Target, a carboxymuconolactone decarboxylase family protein: MDNQGVIIMALIQLSENGTTPFQKLLGYNKDIMLSWSNLSESLETDNQLSSDLKEEIRSMLAQNHGCAYCKAKGKPSGKFTDEKSMICLGFVDVYMKLGTEIPDYILQTLNDHLTEAEMSELIAFITFTTCQQYFGAIMKLEV

Starting nanobody: DVQLQASGGGSVQAGGSLRLSCVASQNNLILFLMGWYRQVPGSQRERVALIAAGRKSPAGSVEGRFTISRDNAKNSIYLQMNNLKPEDSAVYYCRADLGGEYWGQGTQVTVSS

Computed backbone of the complex, before any changes:
Amino acid sequence: MDNQGVIIMALIQLSENGTTPFQKLLGYNKDIMLSWSNLSESLETDNQLSSDLKEEIRSMLAQNHGCAYCKAKGKPSGKFTDEKSMICLGFVDVYMKLGTEIPDYILQTLNDHLTEAEMSELIAFITFTTCQQYFGAIMKLEV
Amino acid sequence: DVQLQASGGGSVQAGGSLRLSCVASQNNLILFLMGWYRQVPGSQRERVALIAAGRKSPAGSVEGRFTISRDNAKNSIYLQMNNLKPEDSAVYYCRADLGGEYWGQGTQVTVSS
């Protein structure tokens, strides 16, 4: 069905492997798809940072990274007002503006308010989410 | 070395408004995490509002009466205080986290009945 009567939803045809369209773009190499999906799931679940906060971060990043599929999953709620959440979300704003060129005093301020485990998870989630959204953007994945 | 200059305090009757200002002395500085605190003699400083980077958050839980804002062009943050009550009387301090804690000198707010 992918070649006939199908509106083009991505740069390439979706493979037969995977459940979501995003996974099917990866599914031409099943090992890559599974490893990628397992890491994504590990990062999205409740751990040092709540899954709700990480979903807010993901939706903020999606507004900026040009992946229509990623953006369509939801908009930022703006509902987080506790100090730790505000610091994390504020750091995402800095990251979206500066990329990796973040002044040391900002990184130190982040580390003063987060545990090392929280810091590690936050930065891992931000950078992996960027990676996923760049993949979706380059592949022209749409809803 | 960064210096913070807080101003805008004064005397006002209950129900009135004041706007506090805090100016950072150093240019080309991203004011990532800043806040307003208040202190009554003999008590610890209490946080009343926080702002983090581009997050325009409401002021802290001071009953929705206080609003924090930022003007990056003037290197400043503000605290708009509305419907002031006598219990709001305190010295108000601004704080910036810039890889360490930096505090303004404080500005007195006095609310009379």
């Amino acid at each position: 069905m992918d070649n006939q009567g199908v509106i083009i939803m991505a740069l390439i045809q979706l493979s037969e492997n995977g459940t979501t369209p995003f996974q099917k773009l990866l599914g031409y190499n099943k090992d890559i798809m599974l490893s990628w999906s397992n890491l994504s799931e590990s990062l999205e679940t409740d751990n040092q940072l709540s899954s709700d906060l990480k979903e807010e971060i993901r939706s903020m990043l999606a507004q900026n990274h040009g992946c229509a599929y990623c953006k369509a999953k939801g908009k930022p709620s703006g509902k987080f007002t506790d100090e730790k959440s505000m610091i994390c979300l504020g750091f995402v704003d800095v990251y979206m503006k500066l990329g990796t060129e973040i002044p040391d005093y900002i990184l130190q301020t982040l580390n003063d308010h987060l545990t090392e485990a929280e810091m590690s998870e936050l930065i891992a989630f931000i950078t992996f989410t960027t990676c996923q959204q760049y993949f979706g953007a380059i592949m022209k994945l749409e809803v | 070395d960064v210096q913070l200059q807080a101003s805008g305090g004064g005397s006002v009757q209950a129900g009135g408004s004041l706007r506090l200002s805090c100016v950072a002395s150093q240019n080309n500085l991203i004011l990532f995490l800043m806040g307003w605190y208040r202190q009554v003699p003999g008590s610890q400083r209490e946080r009343v509002a926080l702002i983090a980077a581009g997050r325009k958050s409401p002021a802290g839980s001071v009953e929705g009466r206080f609003t924090i804002s930022r003007d990056n062009a003037k290197n400043s943050i503000y605290l708009q205080m509305n419907n002031l009550k006598p219990e709001d009387s305190a010295v108000y301090y601004c704080r910036a986290d810039l890889g360490g804690e930096y505090w303004g000198q404080g500005t007195q707010v006095t609310v009379s009945s």

Residues are numbered sequentially along each chain, not by an antibody scheme. The site was mostly helical. The binder's CDR1 loop lay across a largely nonpolar patch formed by the target's I87, G90, F91, V94, Y105, I106 and T109. CDR2 met the target's M60, E83, M86, L89, G90 and D93, while CDR3 reached its Y105, T109 and H113.

All structures here were computed, and each effect on binding is a model's judgment of the interface, not a measurement. Each step altered the parent sequence, meaning the best design up to that point.

The first step changed F to I at position 32 and A to H at position 53. The binder's F32 had rested on the target's I87, G90, F91, V94, I106 and T109, and its A53 on G90. The variant was expected to be a weaker binder and was set aside. I32 no longer reached the target's F91 or V94, and H53 lay against its D93. The smaller isoleucine may have underfilled the patch, though either substitution could have been responsible.

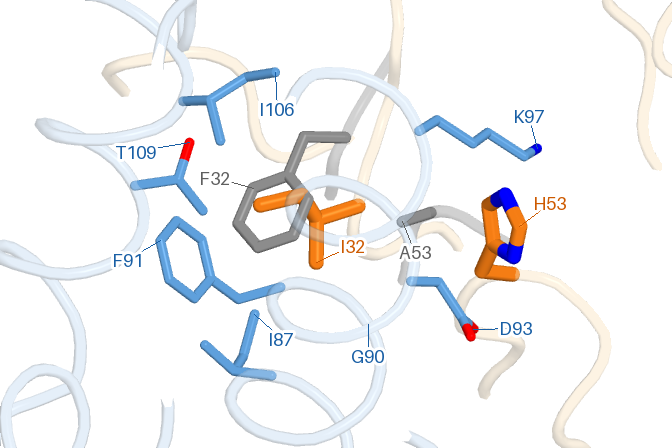
F to I at 32 and A to H at 53 near the target's I87, G90, F91 and D93, with old side chains gray, new ones orange and target residues blue. Dashes in these pictures mark polar contacts in a single prediction; the text counts only contacts that most of the models share.

Next came L to P at position 33, where the leucine had touched the target's I87, T109 and H113. A far weaker binder was predicted, and the parent sequence stayed. The model could not place the variant reliably. Proline lacks a backbone NH and restricts the chain, so it may have distorted CDR1 as well as removing the leucine's contacts.

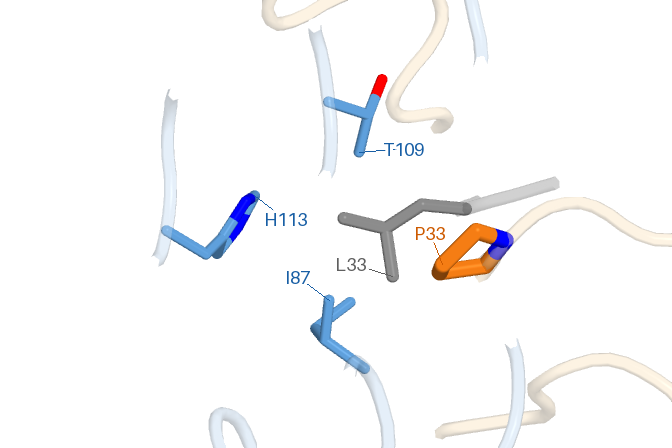
L to P at 33, with the target's I87, T109 and H113.

I to L at position 30 was paired with A to L at position 52. The binder's I30 had touched the target's I106 and hydrogen-bonded through its backbone to Y105, while A52 only grazed M86, I87 and G90. This variant was expected to bind far more weakly and was dropped. No dependable complex emerged. A leucine at 52 might have crowded the target's helix, but the substitutions were not tested apart.

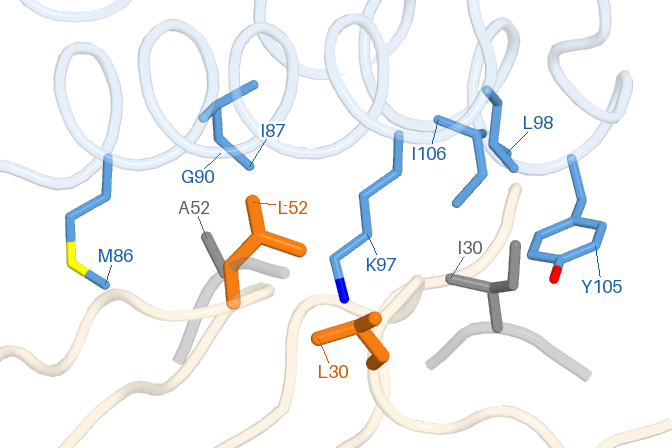
I to L at 30 and A to L at 52, with the target's M86, I87, G90, Y105 and I106.

The following step made G to S at position 54 and S to A at position 57. The glycine had been at the edge of contact with the target's D93, and the old serine had leaned on its M86. Expected to be a stronger binder, this design became the parent sequence. S54 formed a hydrogen bond to the target's D93, and A57 touched T81 as well as M86. A hydroxyl suits a carboxylate and a methyl group suits methionine, so either or both may have helped.

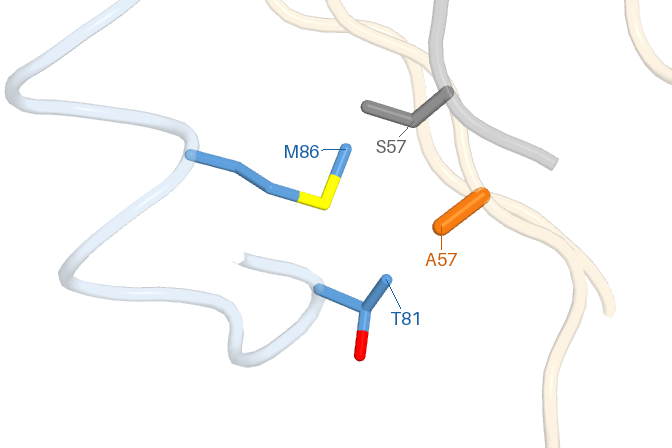
S to A at 57, with the target's T81 and M86.

I to V at position 30 then came with S to Y at position 54. The isoleucine had contacted the target's Y105 and I106, and the serine had bonded to its D93. The prediction was a weaker binder, so neither was kept. V30 preserved the isoleucine's contacts, whereas Y54 only brushed the target's D93. The lost hydrogen bond was the likelier cause, since tyrosine holds its hydroxyl much farther from the backbone.

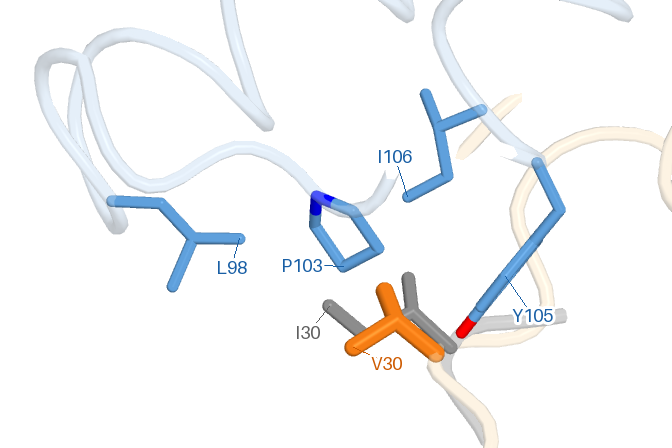
I to V at 30, with the target's L98, P103, Y105 and I106.

Another step combined L to Y at position 31 with A to G at position 53. The leucine had made no consistent contact, and the alanine had sat on the target's G90. The result was expected to be a stronger binder, and both substitutions were carried forward. Y31 also made no consistent contact, and G53 only skimmed the target's G90 and D93. Nearby, however, the binder's S54 gained a backbone hydrogen bond to the target's D93, and its R55 a salt bridge to the target's E56. Glycine may have let CDR2 settle differently, although a contribution from Y31 could not be excluded.

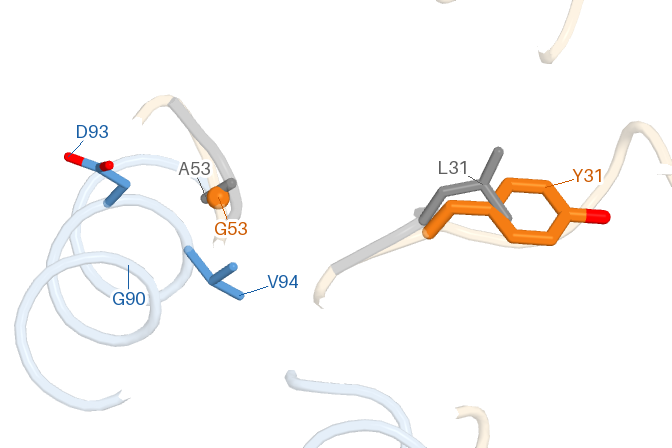
L to Y at 31 and A to G at 53, with the target's G90, D93 and V94.

L to D at position 29 replaced a side chain that had lain against the target's Y105. Binding was expected to weaken, and the substitution was discarded. D29 found no lasting partner. Despite some new contacts elsewhere, the binder's I30 lost the target's I106, and both bonds gained in the previous step disappeared. A short, charged side chain was probably a poor replacement against an aromatic ring.

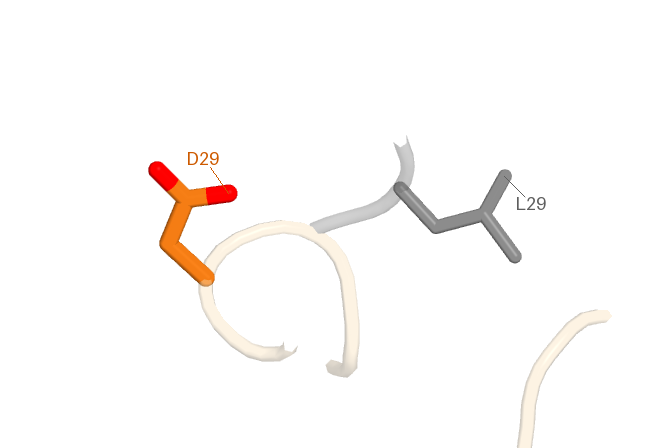
L to D at 29, with the old binder overlaid on the new pose and no target residue near enough to draw.

F to D at position 32 was tried alongside R to G at position 55. The phenylalanine had covered the nonpolar patch, and the arginine had paired with the target's E56 while touching its M60 and L89. A far weaker binder was expected, leaving the parent sequence unchanged. The model gave no trustworthy arrangement of the two proteins. Putting a charge on the patch and removing a salt bridge could each have been costly.

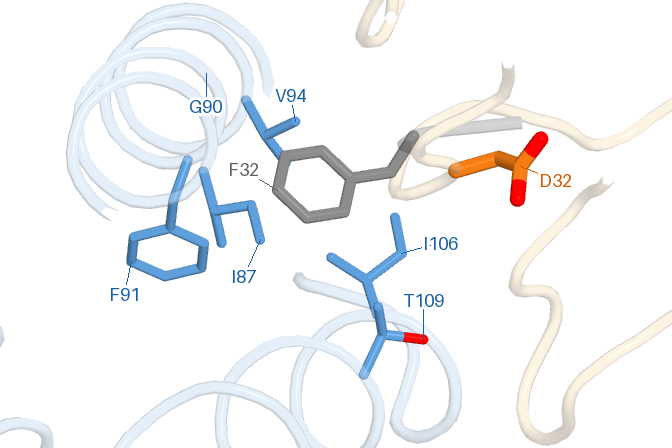
F to D at 32, overlaid on the parent's pose, with the target's I87, G90, F91, V94, I106 and T109.

A to P at position 52 and A to V at position 57 came next. Both alanines had touched the target's M86, and the one at 57 also its T81. This pair was predicted to make a far weaker binder and was not retained. Its position on the target was uncertain. Proline may have strained CDR2, or valine may have been too bulky.

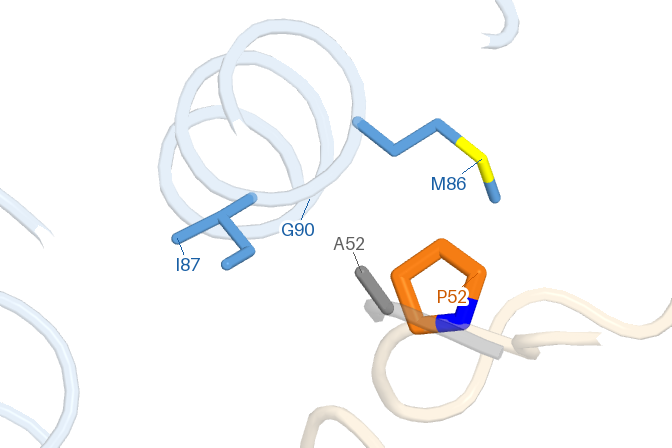
A to P at 52, overlaid on the parent's pose, with the target's M86, I87 and G90.

F to T at position 32 altered only the residue spanning the target's I87, G90, F91, V94, I106 and T109. The variant was expected to be a weaker binder and went no further. T32 left those partners for the target's Y105, and CDR1 shifted, bringing the binder's Y31 against the target's V94 and K97. Threonine was probably too small and polar to hold the loop on the patch.

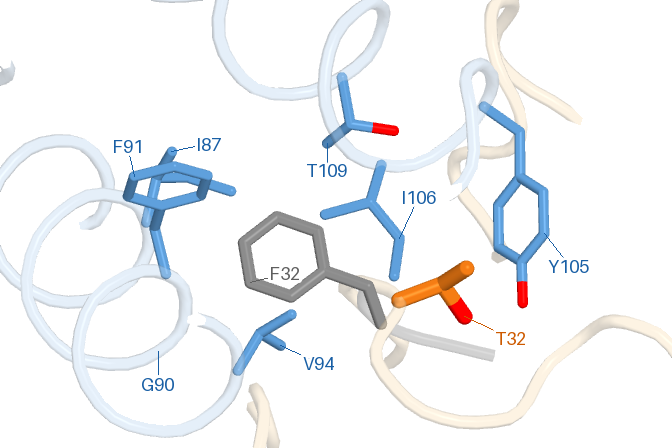
F to T at 32, with the target's I87, F91, V94, Y105 and I106.

F to I at position 32 was then made alone, replacing the same ring on the same patch. The model pointed to a weaker binder, so phenylalanine remained. As in the first step, I32 missed the target's F91 and V94, and this time the binder's S54 also lost a hydrogen bond to the target's D93. Being nonpolar was apparently not enough without the reach of a ring.

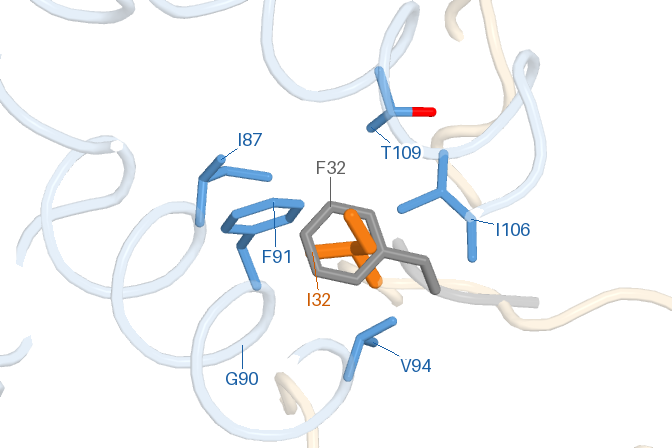
F to I at 32, with the target's I87, G90, F91, V94, I106 and T109.

L to I at position 29 reshaped a side chain resting on the target's Y105. The variant was expected to be an about equally strong binder and was not adopted. I29 made only glancing contact with that tyrosine, and the binder's D97 lost a backbone hydrogen bond to the target's T109. Given the aspartate result, nonpolar character seemed to matter more here than exact shape.

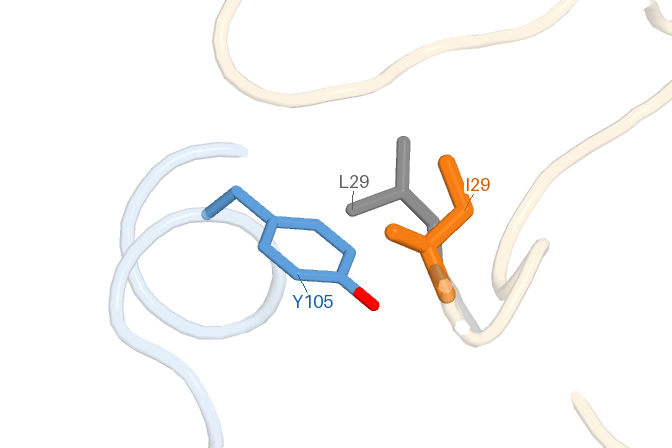
L to I at 29, with the target's Y105.

K to Y at position 56 exchanged a residue that had scarcely reached the target's M86. Expected binding was essentially unchanged, and the lysine stayed. Y56 was just as marginal a contact, which probably explained the tolerance for such different chemistry.

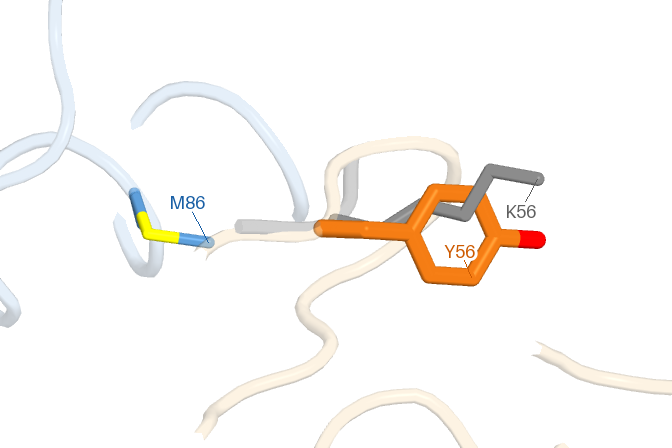
K to Y at 56, with the target's M86.

S to N at position 54 was combined with R to I at position 55. The serine had hydrogen-bonded to the target's D93, and the arginine had engaged its E56, M60 and L89. The design was expected to be a weaker binder, and the parent sequence stood. N54 kept the bonds to the target's D93, while I55 settled against its M86, L89 and G90, and the binder's A52 lost M86. The missing salt bridge to the target's E56 was a plausible cause, though it was not isolated.

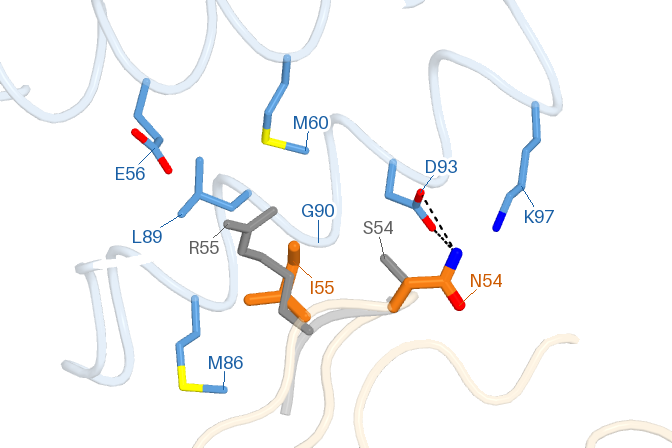
S to N at 54 and R to I at 55, with the target's E56, M60, M86, L89 and D93.

F to W at position 32 again changed the residue lying on the target's I87, G90, F91, V94, I106 and T109. A stronger binder was expected, and this became the parent sequence. W32 kept the same partners. The binder's R55 drew closer to the target's E56, while its L33 lost contact with the target's T109 and its D97 lost a backbone hydrogen bond there. The broader ring probably covered the patch more fully, consistent with the poorer predictions for isoleucine and threonine.

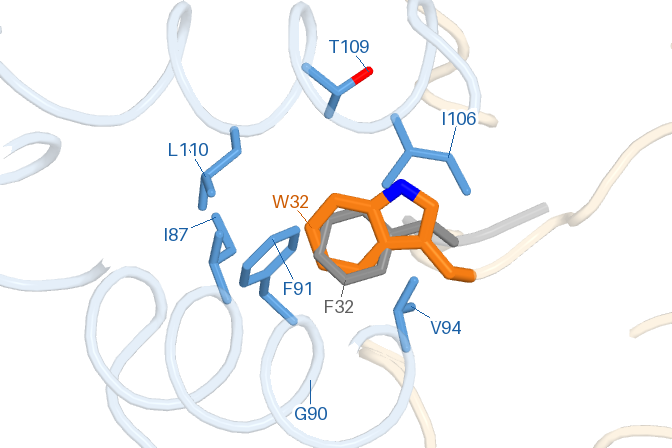
F to W at 32, with the target's I87, G90, F91, V94, I106, T109 and L110.

L to K at position 98 changed a CDR3 residue that had leaned on the target's Y105. The variant was expected to be a far weaker binder and was rejected. K98 still touched the tyrosine, but the binder's L29 no longer did, and its R55 loosened against the target's E56. A charge may have upset the nonpolar cluster around the tyrosine, though the contacts did not fully explain so large an effect.

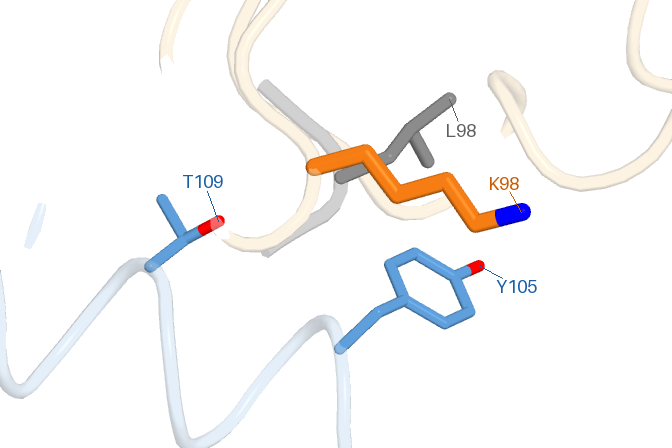
L to K at 98, with the target's Y105 and T109.

The best design carried Y31, W32, G53, S54 and A57. Its interface was modelled with confidence, and it was expected to be a far stronger binder than the starting nanobody.

Final sequence: DVQLQASGGGSVQAGGSLRLSCVASQNNLIYWLMGWYRQVPGSQRERVALIAGSRKAPAGSVEGRFTISRDNAKNSIYLQMNNLKPEDSAVYYCRADLGGEYWGQGTQVTVSS

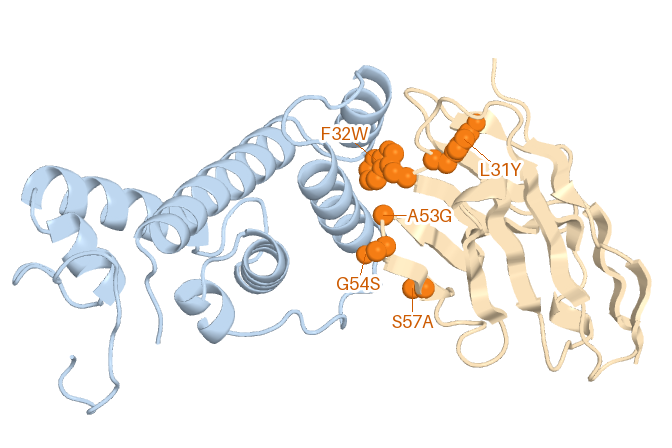
The whole final complex, with the target pale blue, the binder pale orange and side chains that differ from the start as orange spheres.

Overall, the predictions favored a large aromatic residue, ideally tryptophan, at binder position 32 to cover the patch around the target's I87, F91, V94 and I106. They favored nonpolar residues at binder positions 29 and 98 beside the target's Y105, with I30 retained nearby and leucine at 33 against the target's I87. In CDR2, on evidence from paired substitutions, they favored a short hydrogen-bond donor at 54 for the target's D93, arginine at 55 for its E56, and small residues at 52, 53 and 57 along its M86 and G90. They disfavored smaller side chains at binder position 32, aspartate at 29, lysine at 98 and proline at 33, and, less certainly, leucine or proline at 52.